Sixteen-residue trivia aside, here is how a minibinder meets a Maricaulis protein

The target is a STAS/SEC14 domain-containing protein from Maricaulis: MEGVDMRIHGSVLEIRTEGERTHANGSSAANTFESFLLAMDPPGVLFDIRGAHYVFSDLEWQERARSLARMCQGRLMTVVDREDQSEQTRAVLDIHTERGGRGRAFRSRAKALEWMRDMLAQA

The starting design is a 68-residue minibinder: SLREELLKILDKMSEEEIEELRKRVSKWAKPYIGEDGKTYYTFSFPNEPPTDEEFFDLAAFALYASLQ

Computed backbone of the complex, before any changes:
């Protein structure tokens, strides 16, 4: 599955997306992500979307954001984004927070991982 | 659950069996050395998606790596 990499940082599952992401190839990536979530059951998930260009309608993005929030319910979430992606990030994090989850946006992958390590250690 | 099944399988595996699992998934699970000097893995599928059997091995190895 091109344009998606997964890494494991202790208790954090990192998903990095790159390139043009369409609703079709994004659905395949989401299915793979969900399968790894079932296997690993990580307490934290990091989405690094800085390299991605999502070719989604607003409705398609809202549907994807709801799906991602559902899969990450009960987990700490971060999104590492570019400034021009802040609306996409907010769509996901707002739903996650509405469902009682904790999450935050960062411009830096390293700072996101540090924050997640600190947050997960407080538990 | 899948996690519980995989943990039971991993718990019964020797170091040699873990190494064979790593080799079976090596085209998707690539090692790198972190800043702490430890080995970590990047999981990617650049060509074809794995079969269900290959994915089961991948998931088992990913879970193993996460516990290290």
């Amino acid at each position: 599955m091109e344009g998606v990499d997964m890494r494991i940082h202790g208790s954090v599952l990192e998903i990095r997306t790159e390139g043009e992401r369409t609703h079709a190839n994004g659905s395949s990536a989401a299915n793979t992500f969900e399968s790894f979530l079932l296997a690993m059951d990580p307490p934290g998930v990091l989405f690094d979307i800085r390299g991605a260009h999502y070719v989604f309608s607003d409705l398609e993005w809202q549907e994807r954001a709801r799906s991602l929030a559902r899969m990450c319910q009960g987990r700490l979430m971060t999104v590492v984004d570019r400034e021009d992606q802040s609306e996409q990030t907010r769509a996901v994090l707002d739903i996650h927070t509405e469902r009682g989850g904790r999450g935050r946006a960062f411009r830096s992958r390293a700072k996101a991982l540090e924050w997640m390590r600190d947050m997960l250690a407080q538990a | 659950s899948l996690r519980e099944e995989l943990l039971k399988i991993l718990d019964k595996m020797s170091e040699e069996e873990i190494e064979e699992l790593r080799k079976r998934v090596s085209k998707w699970a690539k090692p790198y050395i972190g800043e702490d000097g430890k080995t970590y893995y990047t999981f990617s599928f650049p060509n074809e998606p794995p079969t269900d059997e290959e994915f089961f091995d991948l998931a088992a190895f990913a879970l193993y790596a996460s516990l290290q």

The site has two parts. One is a target strand running from Gly3 to His9, which the binder's second strand lies alongside. The other is a helical face carrying Thr32, Ser35, Phe36, Ala39 and Met40, met by the binder's first and third helices. Every structure and outcome here comes from a computer prediction, and none has been measured in the lab. Each step edits the best design so far and is compared with it.

What happens when the binder's Ala62, which sits in the third helix against the target's Phe36, is changed to Gln? The modelled interaction gets weaker. Gln62 keeps that contact and reaches the target's Met6, while the binder's Leu6 loses the target's Ala39. A longer, polar side chain probably fits poorly among these greasy residues, and Ala stays.

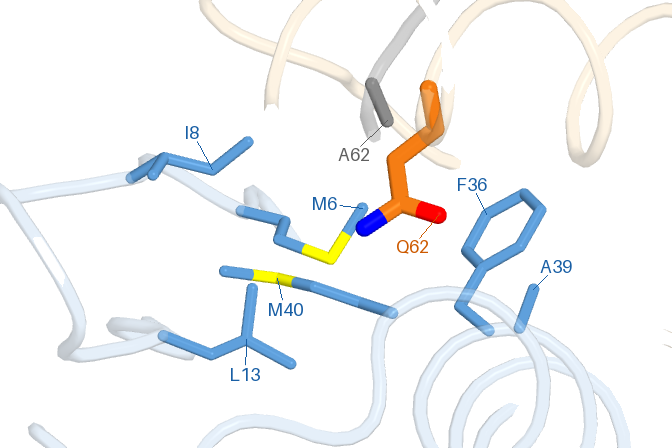
Ala62 to Gln near the target's Met6, Phe36 and Met40, with the old side chain in gray, the new one in orange and target residues in blue. Only one of the repeated predictions is pictured each time, with dashes for its possible hydrogen bonds; the discussion ignores those that don't recur across predictions.

How about Thr42 to Ile, in the second strand? Thr42 lies against the target's Asp5 and Arg7 and hydrogen bonds to Arg7. The modelled interaction is about the same. Ile, similarly branched but without a hydroxyl, keeps the packing and gives up the bond, which suggests that shape matters more here. The edit is not kept.

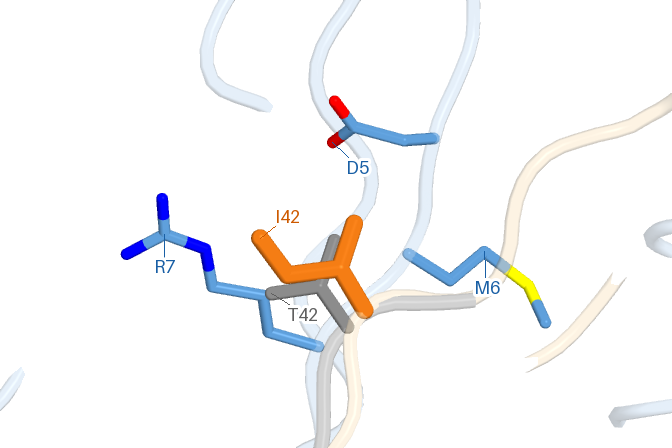
Thr42 to Ile, beside the target's Asp5, Met6 and Arg7.

The binder's Leu63, in the third helix, only grazes the target's Ala39, so what does Leu63 to Met do? It leaves the modelled interaction essentially unchanged. Met63 does settle against Ala39, but a little more contact with so small a side chain seems to be worth little. Leu remains.

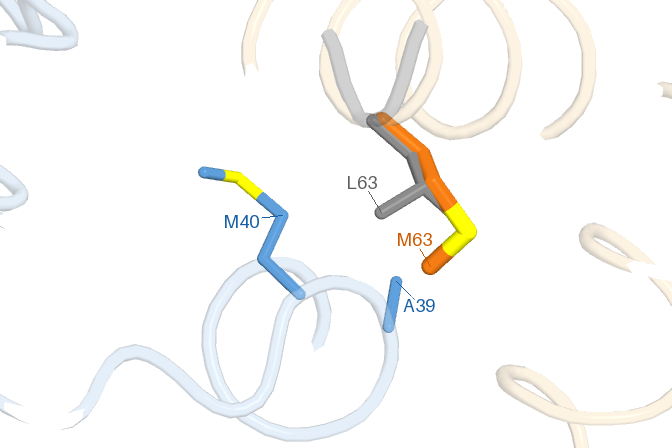
Leu63 to Met, with the target's Ala39 and Met40.

What about Arg3 to Val, in the first helix? Arg3 rests on the target's Ala39 and hydrogen bonds to the backbone of Met40. The modelled interaction gets much weaker, and the prediction no longer places the binder with confidence. Val is short and has no side-chain donor, so it likely cannot replace Arg's hold on the end of the target helix.

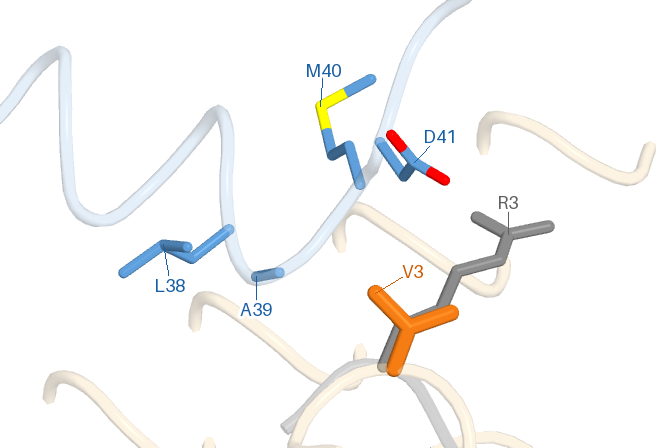
Arg3 to Val, by the target's Leu38, Ala39, Met40 and Asp41.

And if the same Arg3 goes to Tyr? The modelled interaction weakens, though less severely. Tyr3 lies against the target's Ala39, Met40 and Asp41, and the binder's Ala62 picks up Met40, but the hydrogen bond to the backbone is gone. Both replacements suggest that packing cannot stand in for a long donor side chain, and Arg3 is retained.

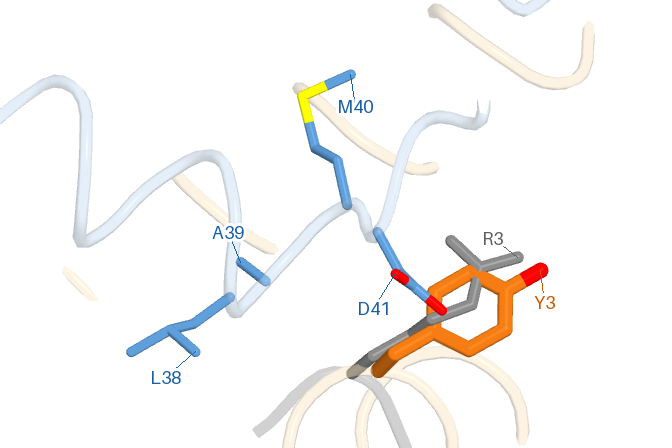
Arg3 to Tyr, alongside the target's Ala39, Met40 and Asp41.

In the first strand, the binder's Tyr32 leans on the target's Arg7. What comes of Tyr32 to Pro? There is no real change in the modelled interaction. Pro32 makes no lasting contact and the binder's Thr42 loses its bond to Arg7, but the binder's Glu35 forms a salt bridge with Arg7 and its Tyr40 meets Arg7 and His9. These gains may offset the losses. Tyr32 stays.

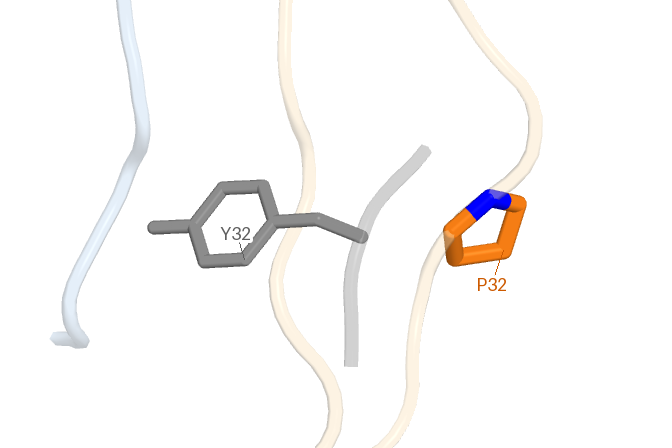
Tyr32 to Pro, with the old binder laid onto the new pose and no target residue near enough to draw.

What follows from Tyr41 to Asn, at a second-strand position that just brushes the target's Met6, Arg7 and Ile8? The modelled interaction gets weaker, with no reliable placement of the binder. Such light contacts do not explain the result. The ring may support the binder's own fold, and it is left in place.

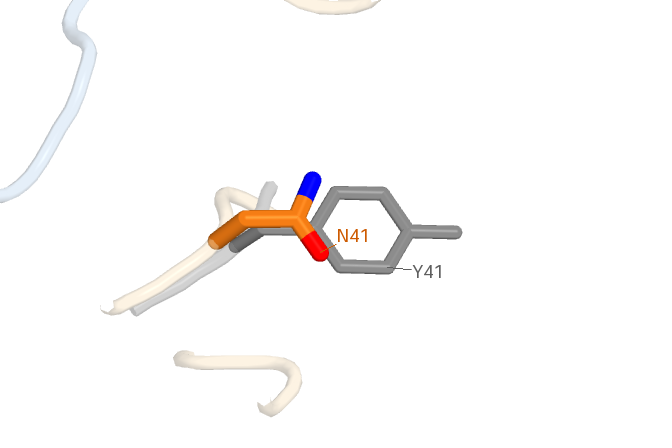
Tyr41 to Asn, with no target residue close enough to show.

Further along that strand, Phe43 pairs its backbone with the target's Met6 and packs against Met6 and Ile8. How does Phe43 to Met fare? The modelled interaction gets stronger. Met43 keeps those contacts and adds the target's Phe36. The binder's Tyr41 now pairs backbones with Ile8, while its Tyr32 and Tyr40 engage His9. A flexible hydrophobic side chain may let the strands close together over a longer stretch. This becomes the best design so far.

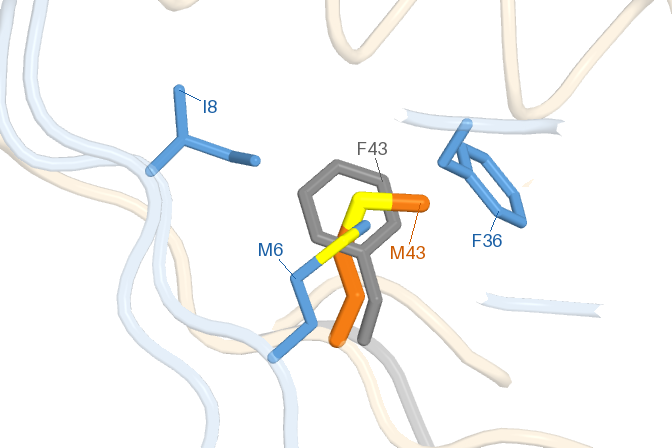
Phe43 to Met, among the target's Met6, Ile8 and Phe36.

The binder's Phe55, in the third helix, sits against the target's Ser35 and Phe36. What does Phe55 to His bring? The result is a weaker modelled interaction. His55 touches Thr32 and Ser35 and hydrogen bonds to Ser35, but leaves Phe36. That bond apparently does not repay the lost aromatic contact, and the edit is dropped.

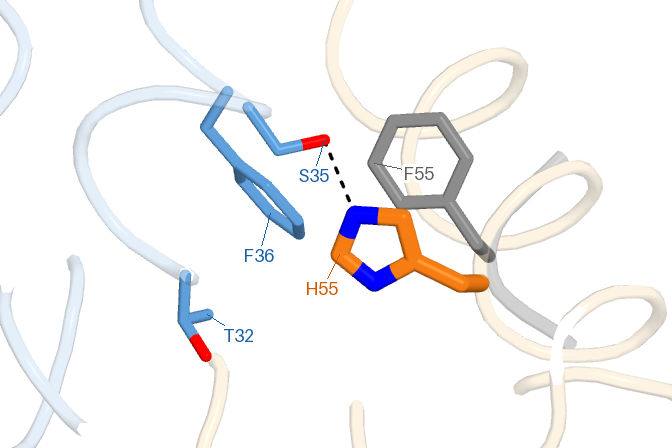
Phe55 to His, facing the target's Thr32, Ser35 and Phe36.

What if Phe55 goes to Arg instead? The modelled interaction gets far weaker. Arg55 touches only Ser35, and the binder's Tyr32 loses its bond to the target's His9. A long, charged side chain that gives up Phe36 and finds no bonding partner is probably a poor match for this uncharged patch. Phe stays.

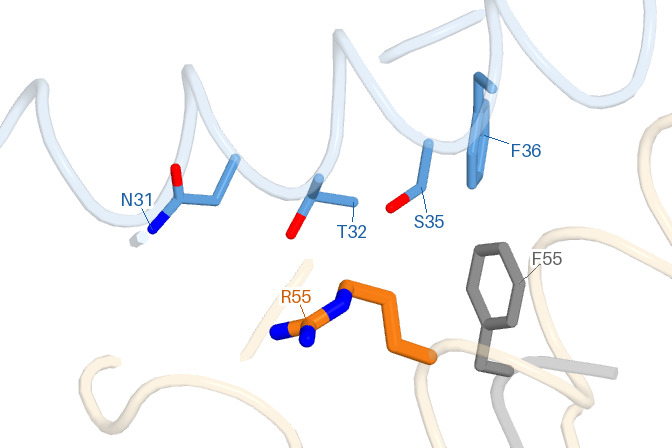
Phe55 to Arg, near the target's Asn31, Thr32, Ser35 and Phe36.

And how does Phe55 to Asn compare? The modelled interaction holds about level. Asn55 also leaves Phe36, so that contact is not indispensable, and it hydrogen bonds to the target's Thr32. The binder's Phe45 gains backbone pairing with Val4 and its Arg3 bonds to the backbone of Ala39, though Met43 loses Ile8. A small polar residue may allow a different but equally good seating. The edit is not carried forward.

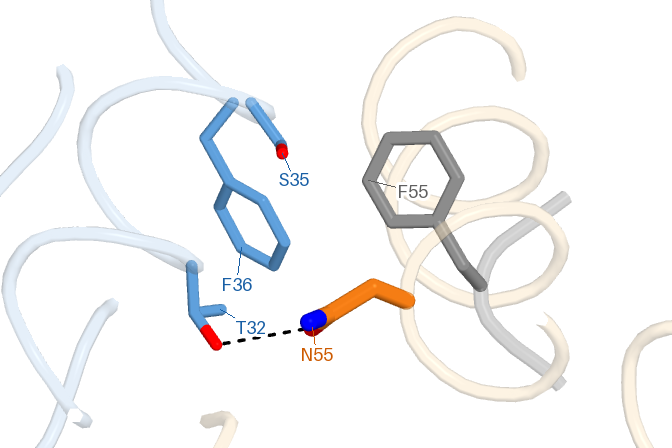
Phe55 to Asn, with the target's Thr32, Ser35 and Phe36.

What about Pro49 to Ser, in a binder loop with no steady hold on the target? The modelled interaction gets stronger. Ser49 makes no steady contact either, so the contacts offer no explanation, although removing a rigid proline could let the loop relax. Ser49 joins Met43 in the best design so far.

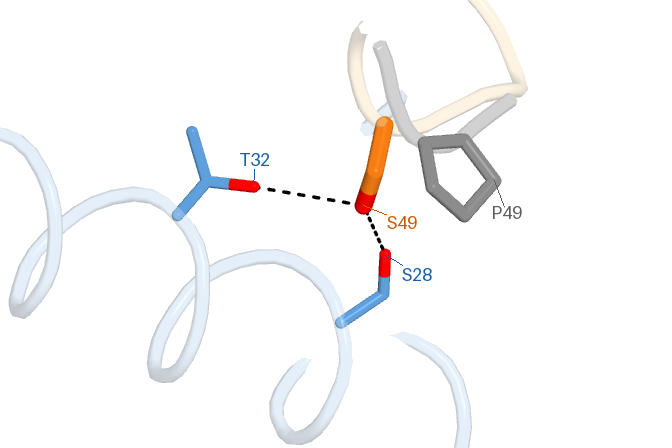
Pro49 to Ser, near the target's Ser28 and Thr32.

What happens with Met43 to Phe and Pro46 to Gly together? Met43 pairs with the target's Met6 and touches Met6, Ile8 and Phe36, while Pro46, in the loop, skims Met1. The modelled interaction is much weaker. Phe43 keeps the same contacts and Gly46 grazes Glu2, but the binder's Phe45 loses its backbone bond to Met1 while gaining contact with Thr32. Gly might loosen the end of the strand, though the two edits cannot be separated here. Neither is kept.

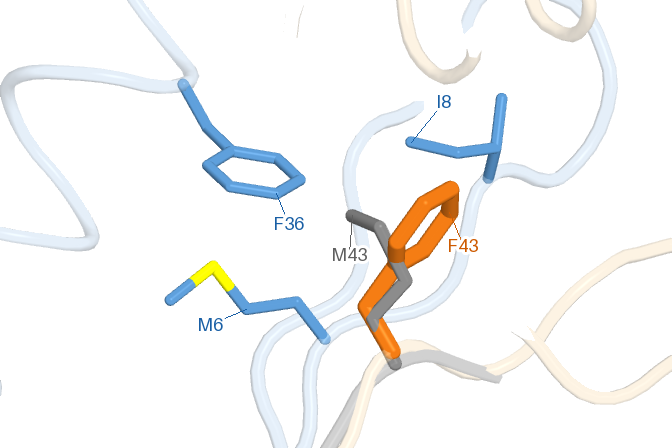
Met43 to Phe, one edit of the pair, with the target's Met6, Ile8 and Phe36.

What if Met43 to Phe is paired with Phe55 to Asn? Both old residues touch the target's Phe36, with Met43 also on Met6 and Ile8, and Phe55 on Ser35. The modelled interaction gets much stronger. Phe43 keeps its backbone pairing and packs only on Phe36, while Asn55 touches and hydrogen bonds to Thr32. The binder's Phe45 pairs with Val4 in place of Met1 and meets Thr32, and its Arg3 adds a bond to the backbone of Ala39. The binder's Tyr41 loses its pairing with Ile8.

Earlier, Phe43 trailed Met and Asn55 was neutral, so the gain likely depends on the combination, perhaps helped by Ser49. One reading is that Phe43 covers Phe36 while the smaller Asn55 lets the binder reseat. Both edits enter the best design so far.

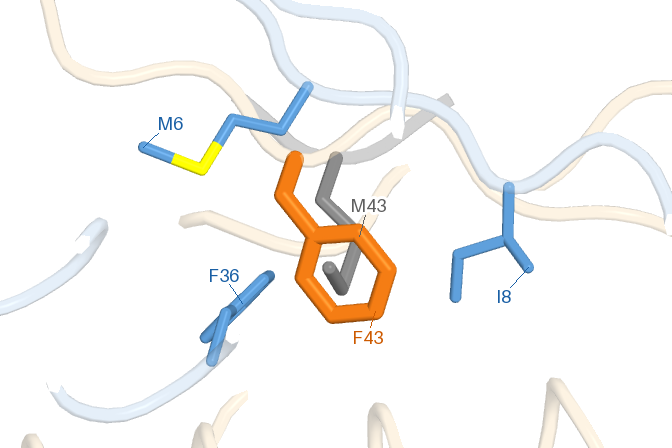
Met43 to Phe in the step that also changes position 55, with the target's Met6, Ile8 and Phe36.

Back in the loop, how do Pro46 to Met and Glu48 to Tyr do together? Pro46 lightly touches the target's Glu2 and Gly3, and Glu48 brushes Ser28. The modelled interaction weakens. Met46 rests on Met1 and Tyr48 still only grazes Ser28, while the binder's Ser49 loses a hydrogen bond to the Ser28 backbone that it has in the best design so far. Either edit could have disturbed the loop, and both are dropped.

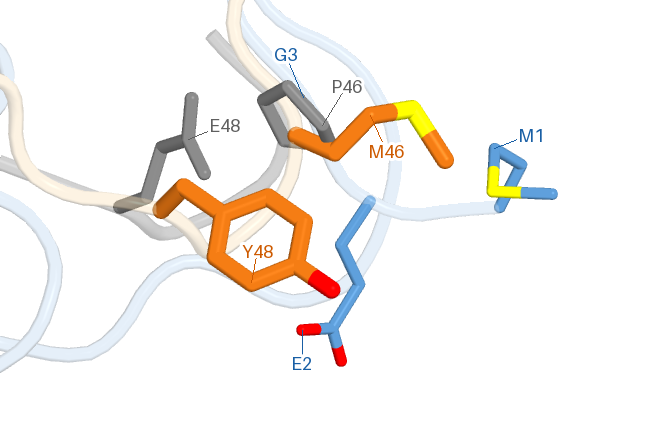
Pro46 to Met and Glu48 to Tyr, with the target's Met1, Glu2 and Gly3.

What does Thr42 to Ile do in this setting, where Thr42 still touches the target's Asp5 and Arg7 and bonds to Arg7? Once more the modelled interaction barely moves. Ile42 keeps the packing without the bond, the binder's Phe43 regains Met6, and its Tyr32 loses Arg7. The hydroxyl again looks optional, and Thr stays.

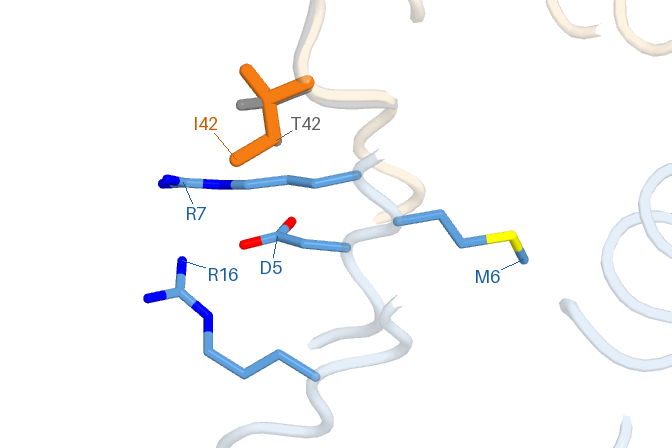
Thr42 to Ile, near the target's Asp5, Met6, Arg7 and Arg16.

The best design overall differs from the start by Pro49 to Ser and Phe55 to Asn, with Phe43 restored. Its predicted interface is confident, and its modelled interaction is much stronger than the starting one.

Its sequence is: SLREELLKILDKMSEEEIEELRKRVSKWAKPYIGEDGKTYYTFSFPNESPTDEENFDLAAFALYASLQ

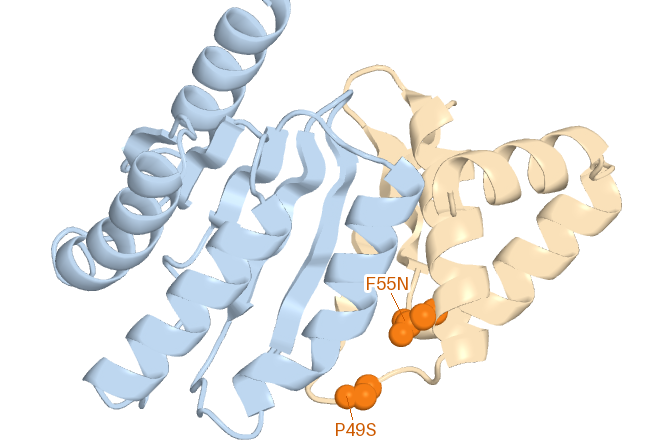
The whole final complex, with the target in pale blue, the binder in pale orange and the side chains that differ from the start as orange spheres.

For this target, the predictions favor a binder strand that pairs with the target's Val4 and Met6 through binder positions 45 and 43. Both carry hydrophobic side chains, Phe45 against Met6, Ala29 and Thr32, and Phe43 against Phe36. Between them, the binder's Ser44 bonds to Asp5, and position 42 accepts branched Thr or Ile over Asp5 and Arg7.

Along the target helix, the predictions favor Arg at binder position 3 to bond to the backbone of Ala39 and Met40, and small Ala at 62 beside Leu58 on the target's Phe36. They also favor Asn at 55 to bond to Thr32, in company with Phe43, and Ser at 49 near Ser28. The choices to avoid are Val or Tyr at 3, Asn at 41, His or Arg at 55, and Gln at 62. Pro46 is safest left alone, although it was only ever changed alongside another residue.